# Pairing a minibinder with a Roadblock/LC7 domain

How does a small protein hold on to an exposed β-strand surrounded by both charged and oily side chains? Water already satisfies the strand's backbone and the nearby charges, so a binder has to replace the interactions it displaces. That is the problem posed by our target, a Roadblock/LC7 domain-containing protein from Haloferax. All the structures and binding outcomes here are computed, and none is measured.

The target sequence is: MASVNGPGPDSDVAMDAIRETAEGAVSLVAVYGATAFDLFHVGETVREAFGSRDELVAHLSSLAEETRREFMERGLFSGLSPVQNSVEYRFEERDDYGVLQVYCGGRGMLLFVEPDEPVEPLVRTASQLLGGM

Our starting minibinder, 75 residues long, is: SELEELLRKKGKAKPDAERDPPVLRIVIRRGRSVVIAFRVGRRVYAAKFKATSEEISEIIERIRELRREYAAANA

This is the structural model for those sequences.
Amino acid sequence: MASVNGPGPDSDVAMDAIRETAEGAVSLVAVYGATAFDLFHVGETVREAFGSRDELVAHLSSLAEETRREFMERGLFSGLSPVQNSVEYRFEERDDYGVLQVYCGGRGMLLFVEPDEPVEPLVRTASQLLGGM
Amino acid sequence: SELEELLRKKGKAKPDAERDPPVLRIVIRRGRSVVIAFRVGRRVYAAKFKATSEEISEIIERIRELRREYAAANA
Repeated sequence: MASVNGPGPDSDVAMDAIRETAEGAVSLVAVYGATAFDLFHVGETVREAFGSRDELVAHLSSLAEETRREFMERGLFSGLSPVQNSVEYRFEERDDYGVLQVYCGGRGMLLFVEPDEPVEPLVRTASQLLGGM
Repeated sequence: SELEELLRKKGKAKPDAERDPPVLRIVIRRGRSVVIAFRVGRRVYAAKFKATSEEISEIIERIRELRREYAAANA
């Protein structure tokens, strides 16, 4: 039996697509589902800020769970199967960085981006990676 | 259009007291429903509406421009 949402994207393929899409630096890329959390890329600034991989993963897992609960409360996951091409996202921009979380097909992708990074192109790329696997 | 109406109404604006609050937050749900909140200076604006991907991109860029204009005027 395949997993609930199938295998996640290959990290090399995902990073190539994201780097081709992004205009600025992307300092974090992580993919997560119901049972797995994978760090695809951790930039030096992020690595230095958190001190350890375990601390970083704990923080990112908390962000992912918060977003997952928000979307589940609105009924995205209330059906028996998720809609494969349904895309939801949350973007928060702060003075020094942006946090983009894209949900498609029951999986999420989390990115840290530079301020002023175009949002919708990355959402499209992320959703293709999440839904096209 | 939708952004201009939001700025004109300003009835939802109030100070944000949370630690390190976002300057722009947008949530897109199925059916292109948009929930947006953003800050210009000490004012926070919020709205819900439907928009296309192109409209969302235009709204985000206009908000960023507005914030840059505010920063320049208050430097």

In the starting model, the binder's first strand pairs with the target's backbone at Tyr89, Phe91 and Glu93, while its second helix lies against target residues Asp116 to Glu120. Each step mutates the parent sequence, meaning the best design so far, and is judged against it.

## Step 1: R64H

We begin in the binder's second helix. Arg64 forms a salt bridge with target Glu93, rests against Asp116, and hydrogen-bonds to the backbone of Asp116 and Glu117. Replacing it with histidine is expected to hurt badly.

The model no longer places the binder with confidence, so we have no new contacts to read. Histidine is shorter and mostly neutral, and probably cannot serve both the carboxylate and the backbone.

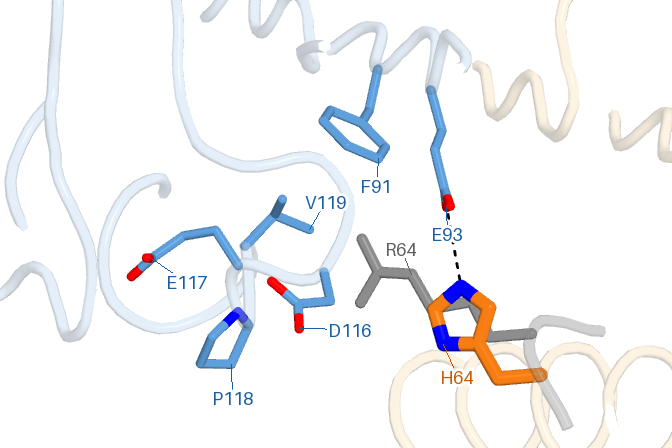
R64H near target Glu93, Asp116 and Glu117, with the old side chain gray, the new one orange and target residues blue. Here and below, any dashes link polar atoms that lie close in one sampled model; some don't hold up in repeat predictions, and the text doesn't count them.

## Step 2: V23Y

Binder Val23, in the loop before the first strand, shares a backbone hydrogen bond with target Glu93 and touches Arg94. Tyrosine here is expected to make little difference, so valine stays.

The ring keeps those contacts and adds packing and a hydrogen bond with target Asp95, while binder Arg29 loses touch with target Phe71. The gain and the loss may simply cancel.

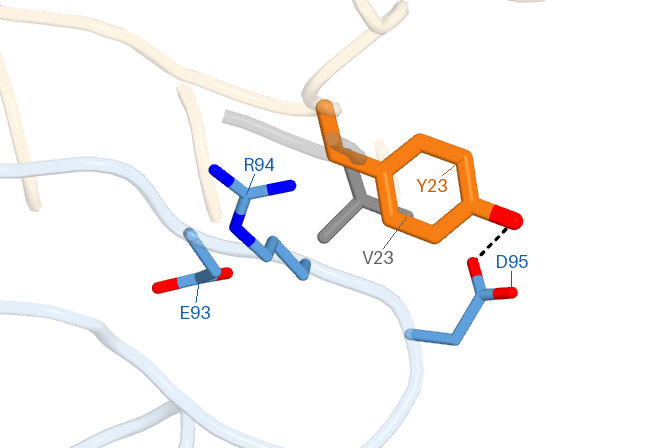
V23Y beside target Glu93, Arg94 and Asp95.

## Step 3: R64S

Now serine replaces binder Arg64, the link between target Glu93 and the loop at Asp116 and Glu117. The mutation is expected to hurt severely.

No reliable arrangement of the complex emerges. Serine can form hydrogen bonds, but it presumably lacks the reach and charge to stand in for arginine.

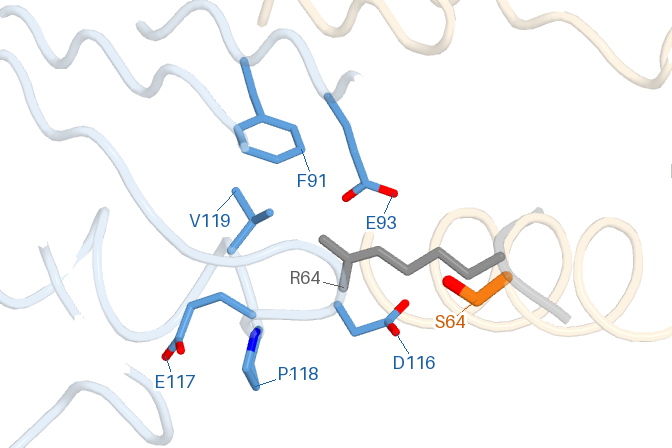
R64S laid onto the parent's pose, near target Glu93, Asp116 and Glu117.

## Step 4: L24E/R25H

Two neighbors in the binder's first strand change together. Leu24 pairs through its backbone with target Glu93, and Arg25 forms salt bridges with target Glu70 and Glu92 while sitting close to target Arg90. Together, the mutations are expected to hurt a great deal.

The binder's placement becomes uncertain. Adding an acid and removing a base could both be costly beside these carboxylates, but this step cannot separate the two.

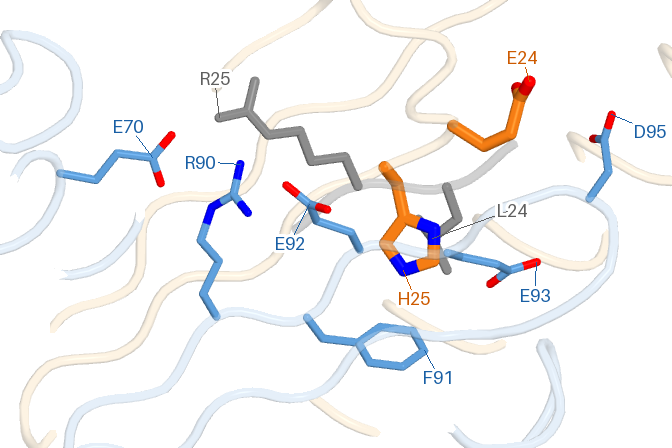
L24E/R25H with target Glu70, Arg90, Glu92, Glu93 and Asp95.

## Step 5: R64N

Can asparagine take over the bonds that binder Arg64 makes to target Glu93 and the backbone of Asp116 and Glu117? It is expected to hurt, and by a wide margin.

Again the model offers no trustworthy complex. An amide donates hydrogen bonds, yet this one is short and uncharged. The three replacements together suggest that the site calls for arginine's combination of length, positive charge and several donors.

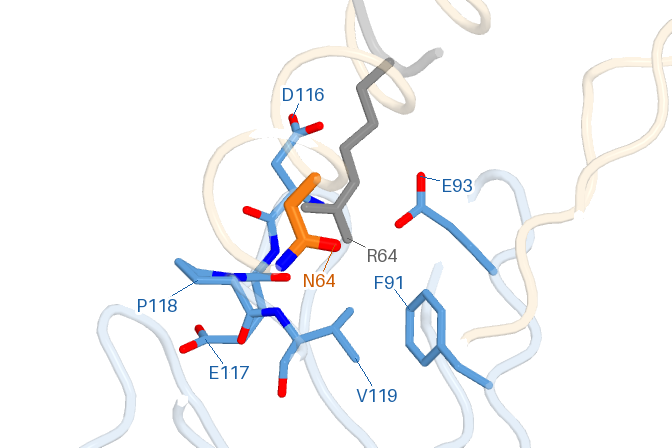
R64N laid onto the parent's pose, near target Glu93, Asp116 and Glu117.

## Step 6: L24E

Here glutamate alone replaces binder Leu24, the backbone partner of target Glu93, with binder Arg25 left in place. This single mutation is expected to hurt greatly.

With no dependable pose, we can only infer that a negative charge is unwelcome near target Glu93 and Asp95. L24E is enough to account for step 4, which leaves the effect of R25H unknown.

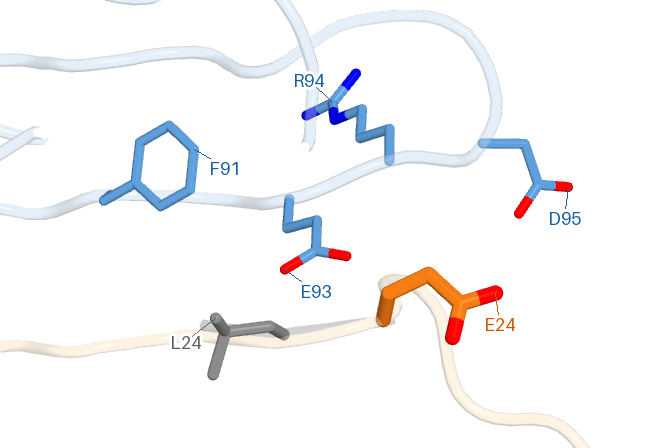
L24E beside target Phe91, Glu93, Arg94 and Asp95.

## Step 7: R25L/I56V

In the binder's first strand, Arg25 bridges to target Glu70 and Glu92 but lies near the like charge of target Arg90. In its second helix, Ile56 leans on target Glu120. Changing them to leucine and valine is expected to help, and both mutations enter the parent sequence.

The binder shifts. Leu25 now packs against target Phe91 and Glu93 and pairs with the Glu93 backbone, while Val56 still meets Glu120. Binder Leu24 gains contact with target Arg94 and Asp95, and binder Val27 with target Tyr89, as binder Pro22 and Val23 give up their earlier contacts.

Leucine may relieve repulsion and let the strands settle into a better alignment, although this step alone cannot assign the credit. Notice that a design can lose salt bridges and still improve.

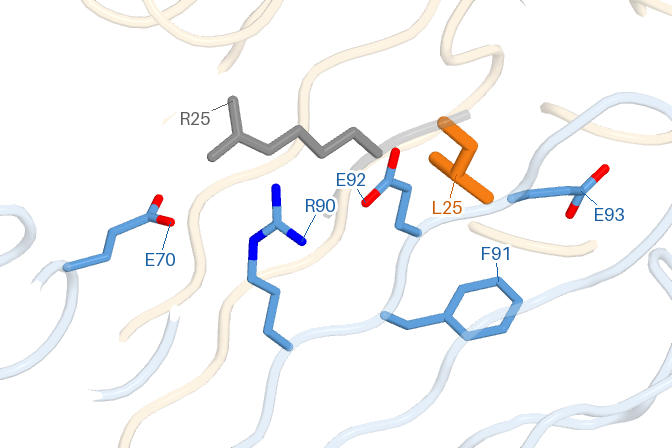
R25L among target Glu70, Arg90, Phe91, Glu92 and Glu93.

## Step 8: V35I

We move to the binder's second strand, where Val35 touches target Phe77. Isoleucine, one carbon larger, is expected to help, and we carry it forward.

Ile35 reaches target Leu76 as well as Phe77. It likely covers more of this hydrophobic loop while keeping the β-branched shape that suits a strand.

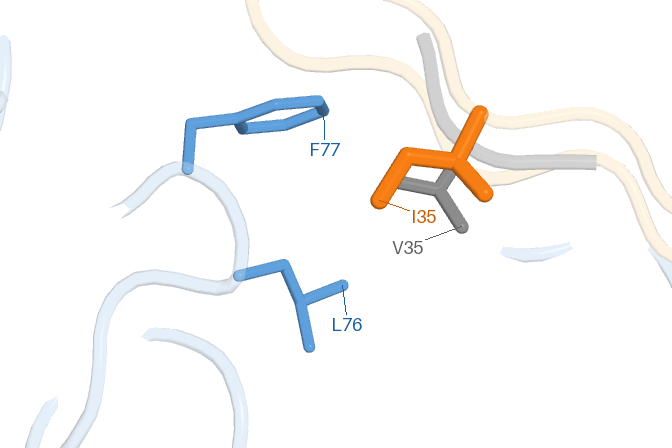
V35I beside target Leu76 and Phe77.

## Step 9: K10I

Lys10 sits in a binder loop and makes no lasting contact with the target. An isoleucine there is expected to hurt substantially.

Ile10 makes no lasting contact either. Elsewhere, binder Leu24 loses its backbone bond to target Glu93, and its packing moves from target Arg94 and Asp95 to Phe91 and Glu93. The effect appears indirect, and the contacts do not explain how it arises.

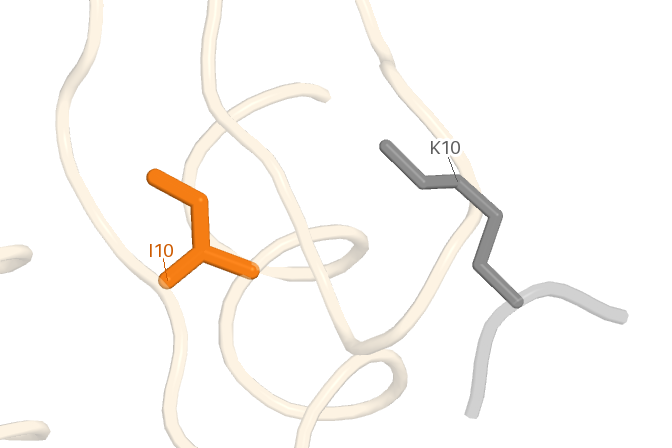
K10I with the old binder laid onto the new pose and no target residue close enough to draw.

## Step 10: K10I/R67A

The same loop mutation, at a lysine with no steady target partner, now comes with alanine in place of binder Arg67, a second-helix residue salt-bridged to target Glu93. The combination is expected to hurt heavily.

Neither new residue holds a contact with the target, though binder Ile26 picks up target Arg90. Losing the salt bridge may matter, but K10I already carries a large penalty alone, so we cannot blame R67A.

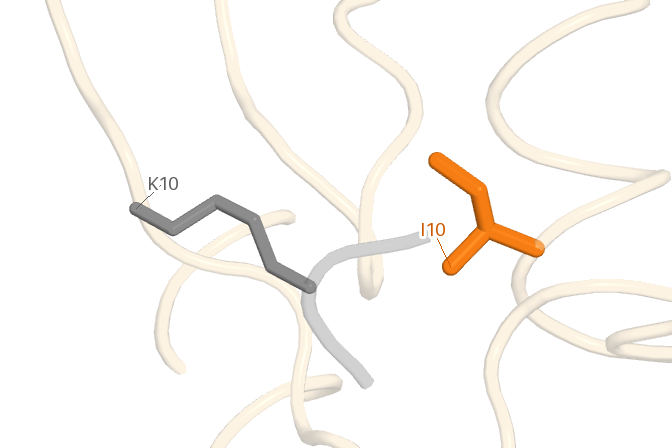
K10I with the old binder overlaid on the new pose and no target residue within drawing range.

## Step 11: P21V

Binder Pro21, in the loop leading to the first strand, only grazes target Arg94. Swapping it for valine is expected to hurt.

Val21 finds no stable partner, and two other links disappear: binder Ser53 to target Arg124, and binder Arg67 to target Glu93. Proline restricts the backbone, so it may help position the loop and the strand that follows.

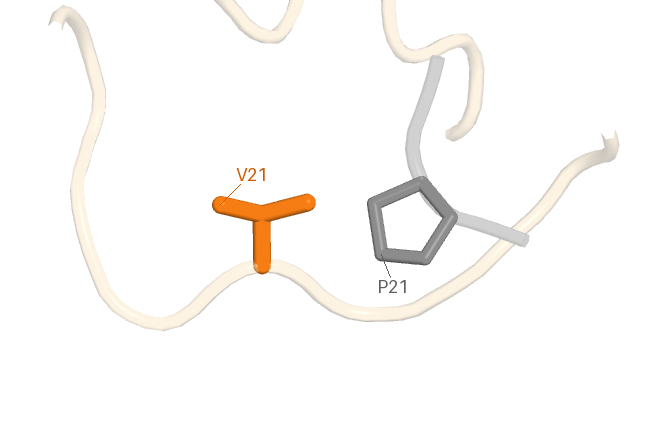
P21V with the old binder laid onto the new pose and no target residue near enough to show.

## Step 12: L24D/K48L

Binder Leu24 pairs with the backbone of target Glu93 and lies against Arg94 and Asp95. Lys48, in the binder's third strand, just brushes target Leu76 and Ser78. Aspartate and leucine at these positions are expected to hurt sharply.

Asp24 keeps the backbone bond but puts its charge near target Asp95, while Leu48 meets target Phe77. Binder Leu25 loses target Phe91, and binder Ser53 loses its bond to target Arg124. Repulsion at position 24 would agree with L24E, though K48L could contribute too.

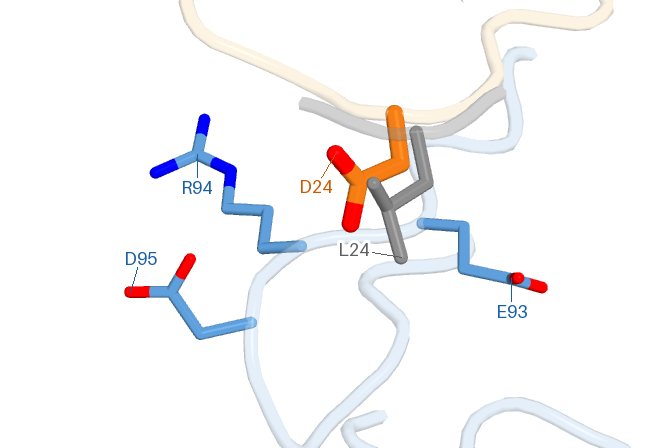
L24D beside target Glu93, Arg94 and Asp95.

## Step 13: E2S

Glu2, at the start of the binder's first helix, has no persistent partner on the target. Serine is expected to neither help nor hurt, and the parent sequence stands.

Ser2 also stays out of the interface, which probably explains why removing this charge matters so little.

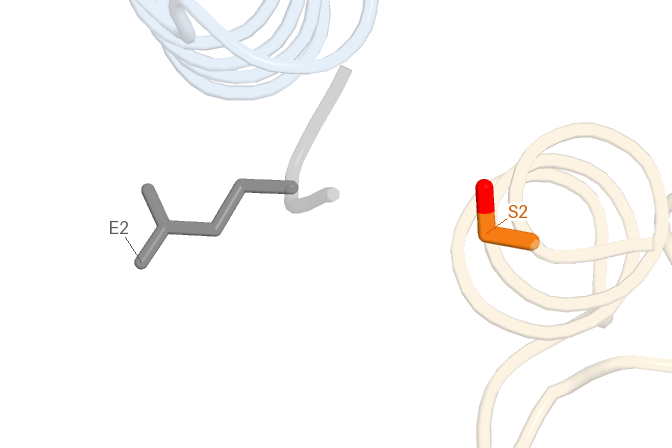
E2S with the old binder laid onto the new pose and no target residue close enough to draw.

## Step 14: L24N

We return to binder Leu24, with its backbone bond to target Glu93 and its packing against Arg94 and Asp95, and substitute asparagine. This is expected to help, so Asn24 joins the parent sequence.

The backbone bond remains, and the new residue hydrogen-bonds to target Asp95. The gain comes even though binder Leu25 loses target Phe91 and binder Arg67 loses its salt bridge to target Glu93.

Compare asparagine with aspartate. They are nearly the same shape, but the neutral amide can donate a hydrogen bond to a carboxylate that the acid would repel. That plausibly explains why both acids fare so differently here.

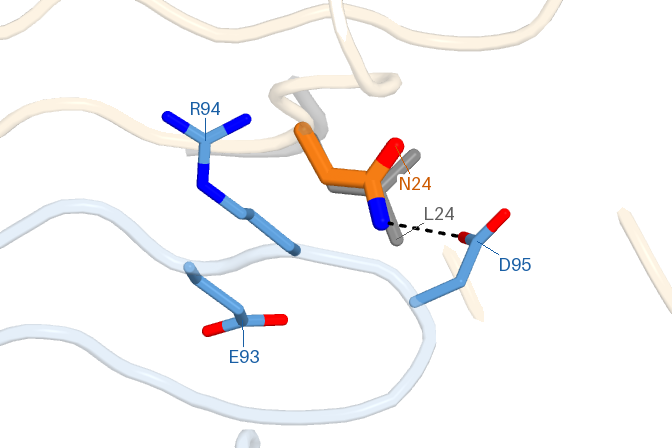
L24N beside target Glu93, Arg94 and Asp95.

## Step 15: I28V

In the binder's first strand, Ile28 now nestles against target Phe71, Phe77 and Arg90. Trimming it to valine is expected to leave binding about the same, and isoleucine is retained.

Val28 touches the same residues, suggesting that either branched hydrophobic side chain covers this patch adequately.

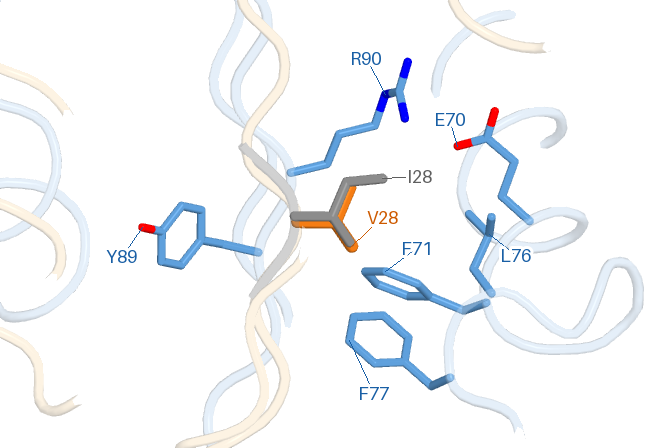
I28V among target Phe71, Leu76, Phe77, Tyr89 and Arg90.

## Step 16: K48R

In the current parent sequence, binder Lys48 hydrogen-bonds to the backbone of target Leu76. No real change is expected from arginine, so we keep lysine.

Arg48 makes the same bond, and binder Lys10 comes near the like charge of target Arg90. Either long, basic side chain seems able to serve this backbone.

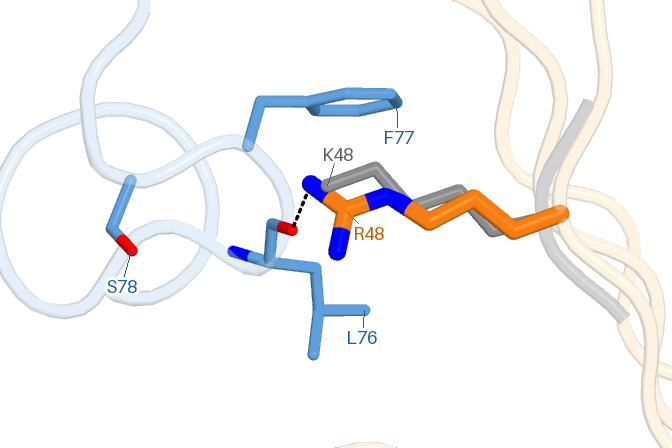
K48R beside target Leu76, Phe77 and Ser78.

## Step 17: K48H

Next, histidine replaces binder Lys48, the donor to the backbone of target Leu76. The expected effect is roughly neutral, and the mutation is not kept.

His48 loses the hydrogen bond and only skims Leu76. That bond apparently contributes little, perhaps because water can replace it.

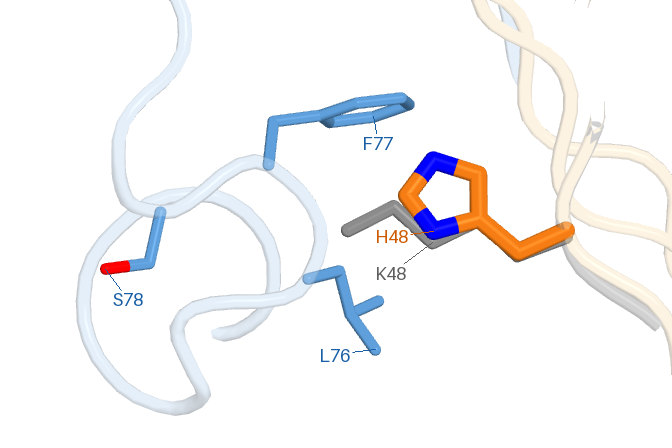
K48H beside target Leu76, Phe77 and Ser78.

## Step 18: V56I

Binder Val56 rests on target Glu120 from the second helix, and this mutation restores the original isoleucine. Binding is expected to be essentially unchanged, so valine remains.

Ile56 makes the same contact. This suggests that R25L drove the gain in step 7, although the surrounding sequence has changed since then.

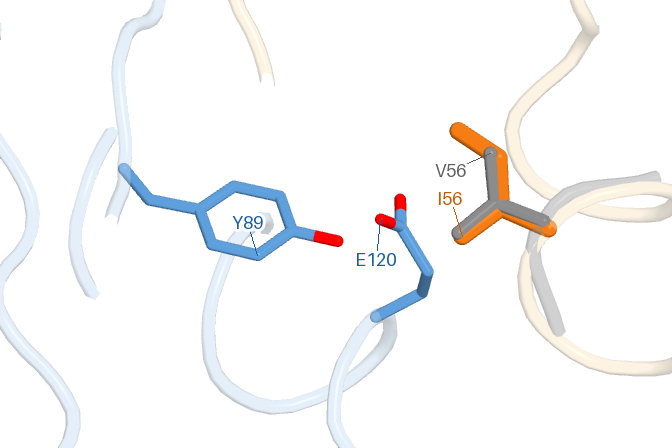
V56I near target Tyr89 and Glu120.

## What this target wants from a binder

The best design carries L24N/R25L/V35I/I56V. Together these mutations are expected to help greatly relative to the start, and the interface is predicted with confidence.

Its sequence is: SELEELLRKKGKAKPDAERDPPVNLIVIRRGRSVIIAFRVGRRVYAAKFKATSEEVSEIIERIRELRREYAAANA

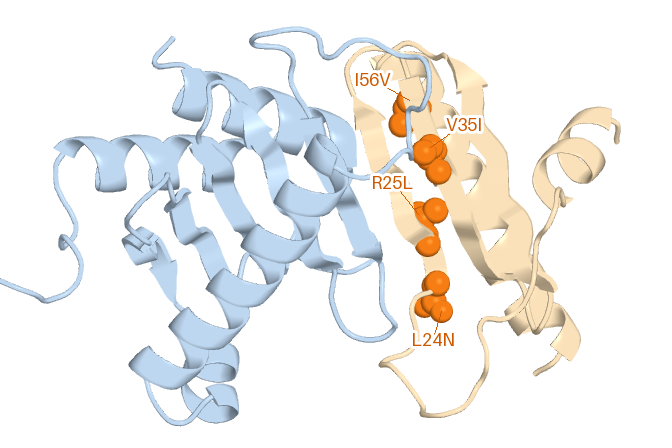
The whole final complex, with the target pale blue, the binder pale orange and the side chains that differ from the start as orange spheres.

The predictions favor a binder strand whose backbone pairs with the target's: Asn24 and Leu25 with target Glu93, Val27 with target Phe91, and Arg29 with target Tyr89. Along that strand, they prefer a neutral hydrogen-bond donor at position 24, facing target Asp95, and probably leucine over arginine at 25.

On one side of the pairing, they favor branched hydrophobic residues, with isoleucine at binder position 35 against target Leu76 and Phe77, and isoleucine or valine at 28 against target Phe71 and Phe77. On the other, they favor keeping binder Arg64, which ties target Glu93 to the backbone of Pro115 through Glu117. Binder Ser53, Val56 and Ile60 complete that face against the target's helix.

Binder positions 2, 23, 48 and 56 tolerate the single mutations tried. The predictions argue against an acid at 24, a shorter neutral residue at 64, and isoleucine or valine in place of Lys10 or Pro21, respectively, two loop residues that appear to matter despite having little contact with the target.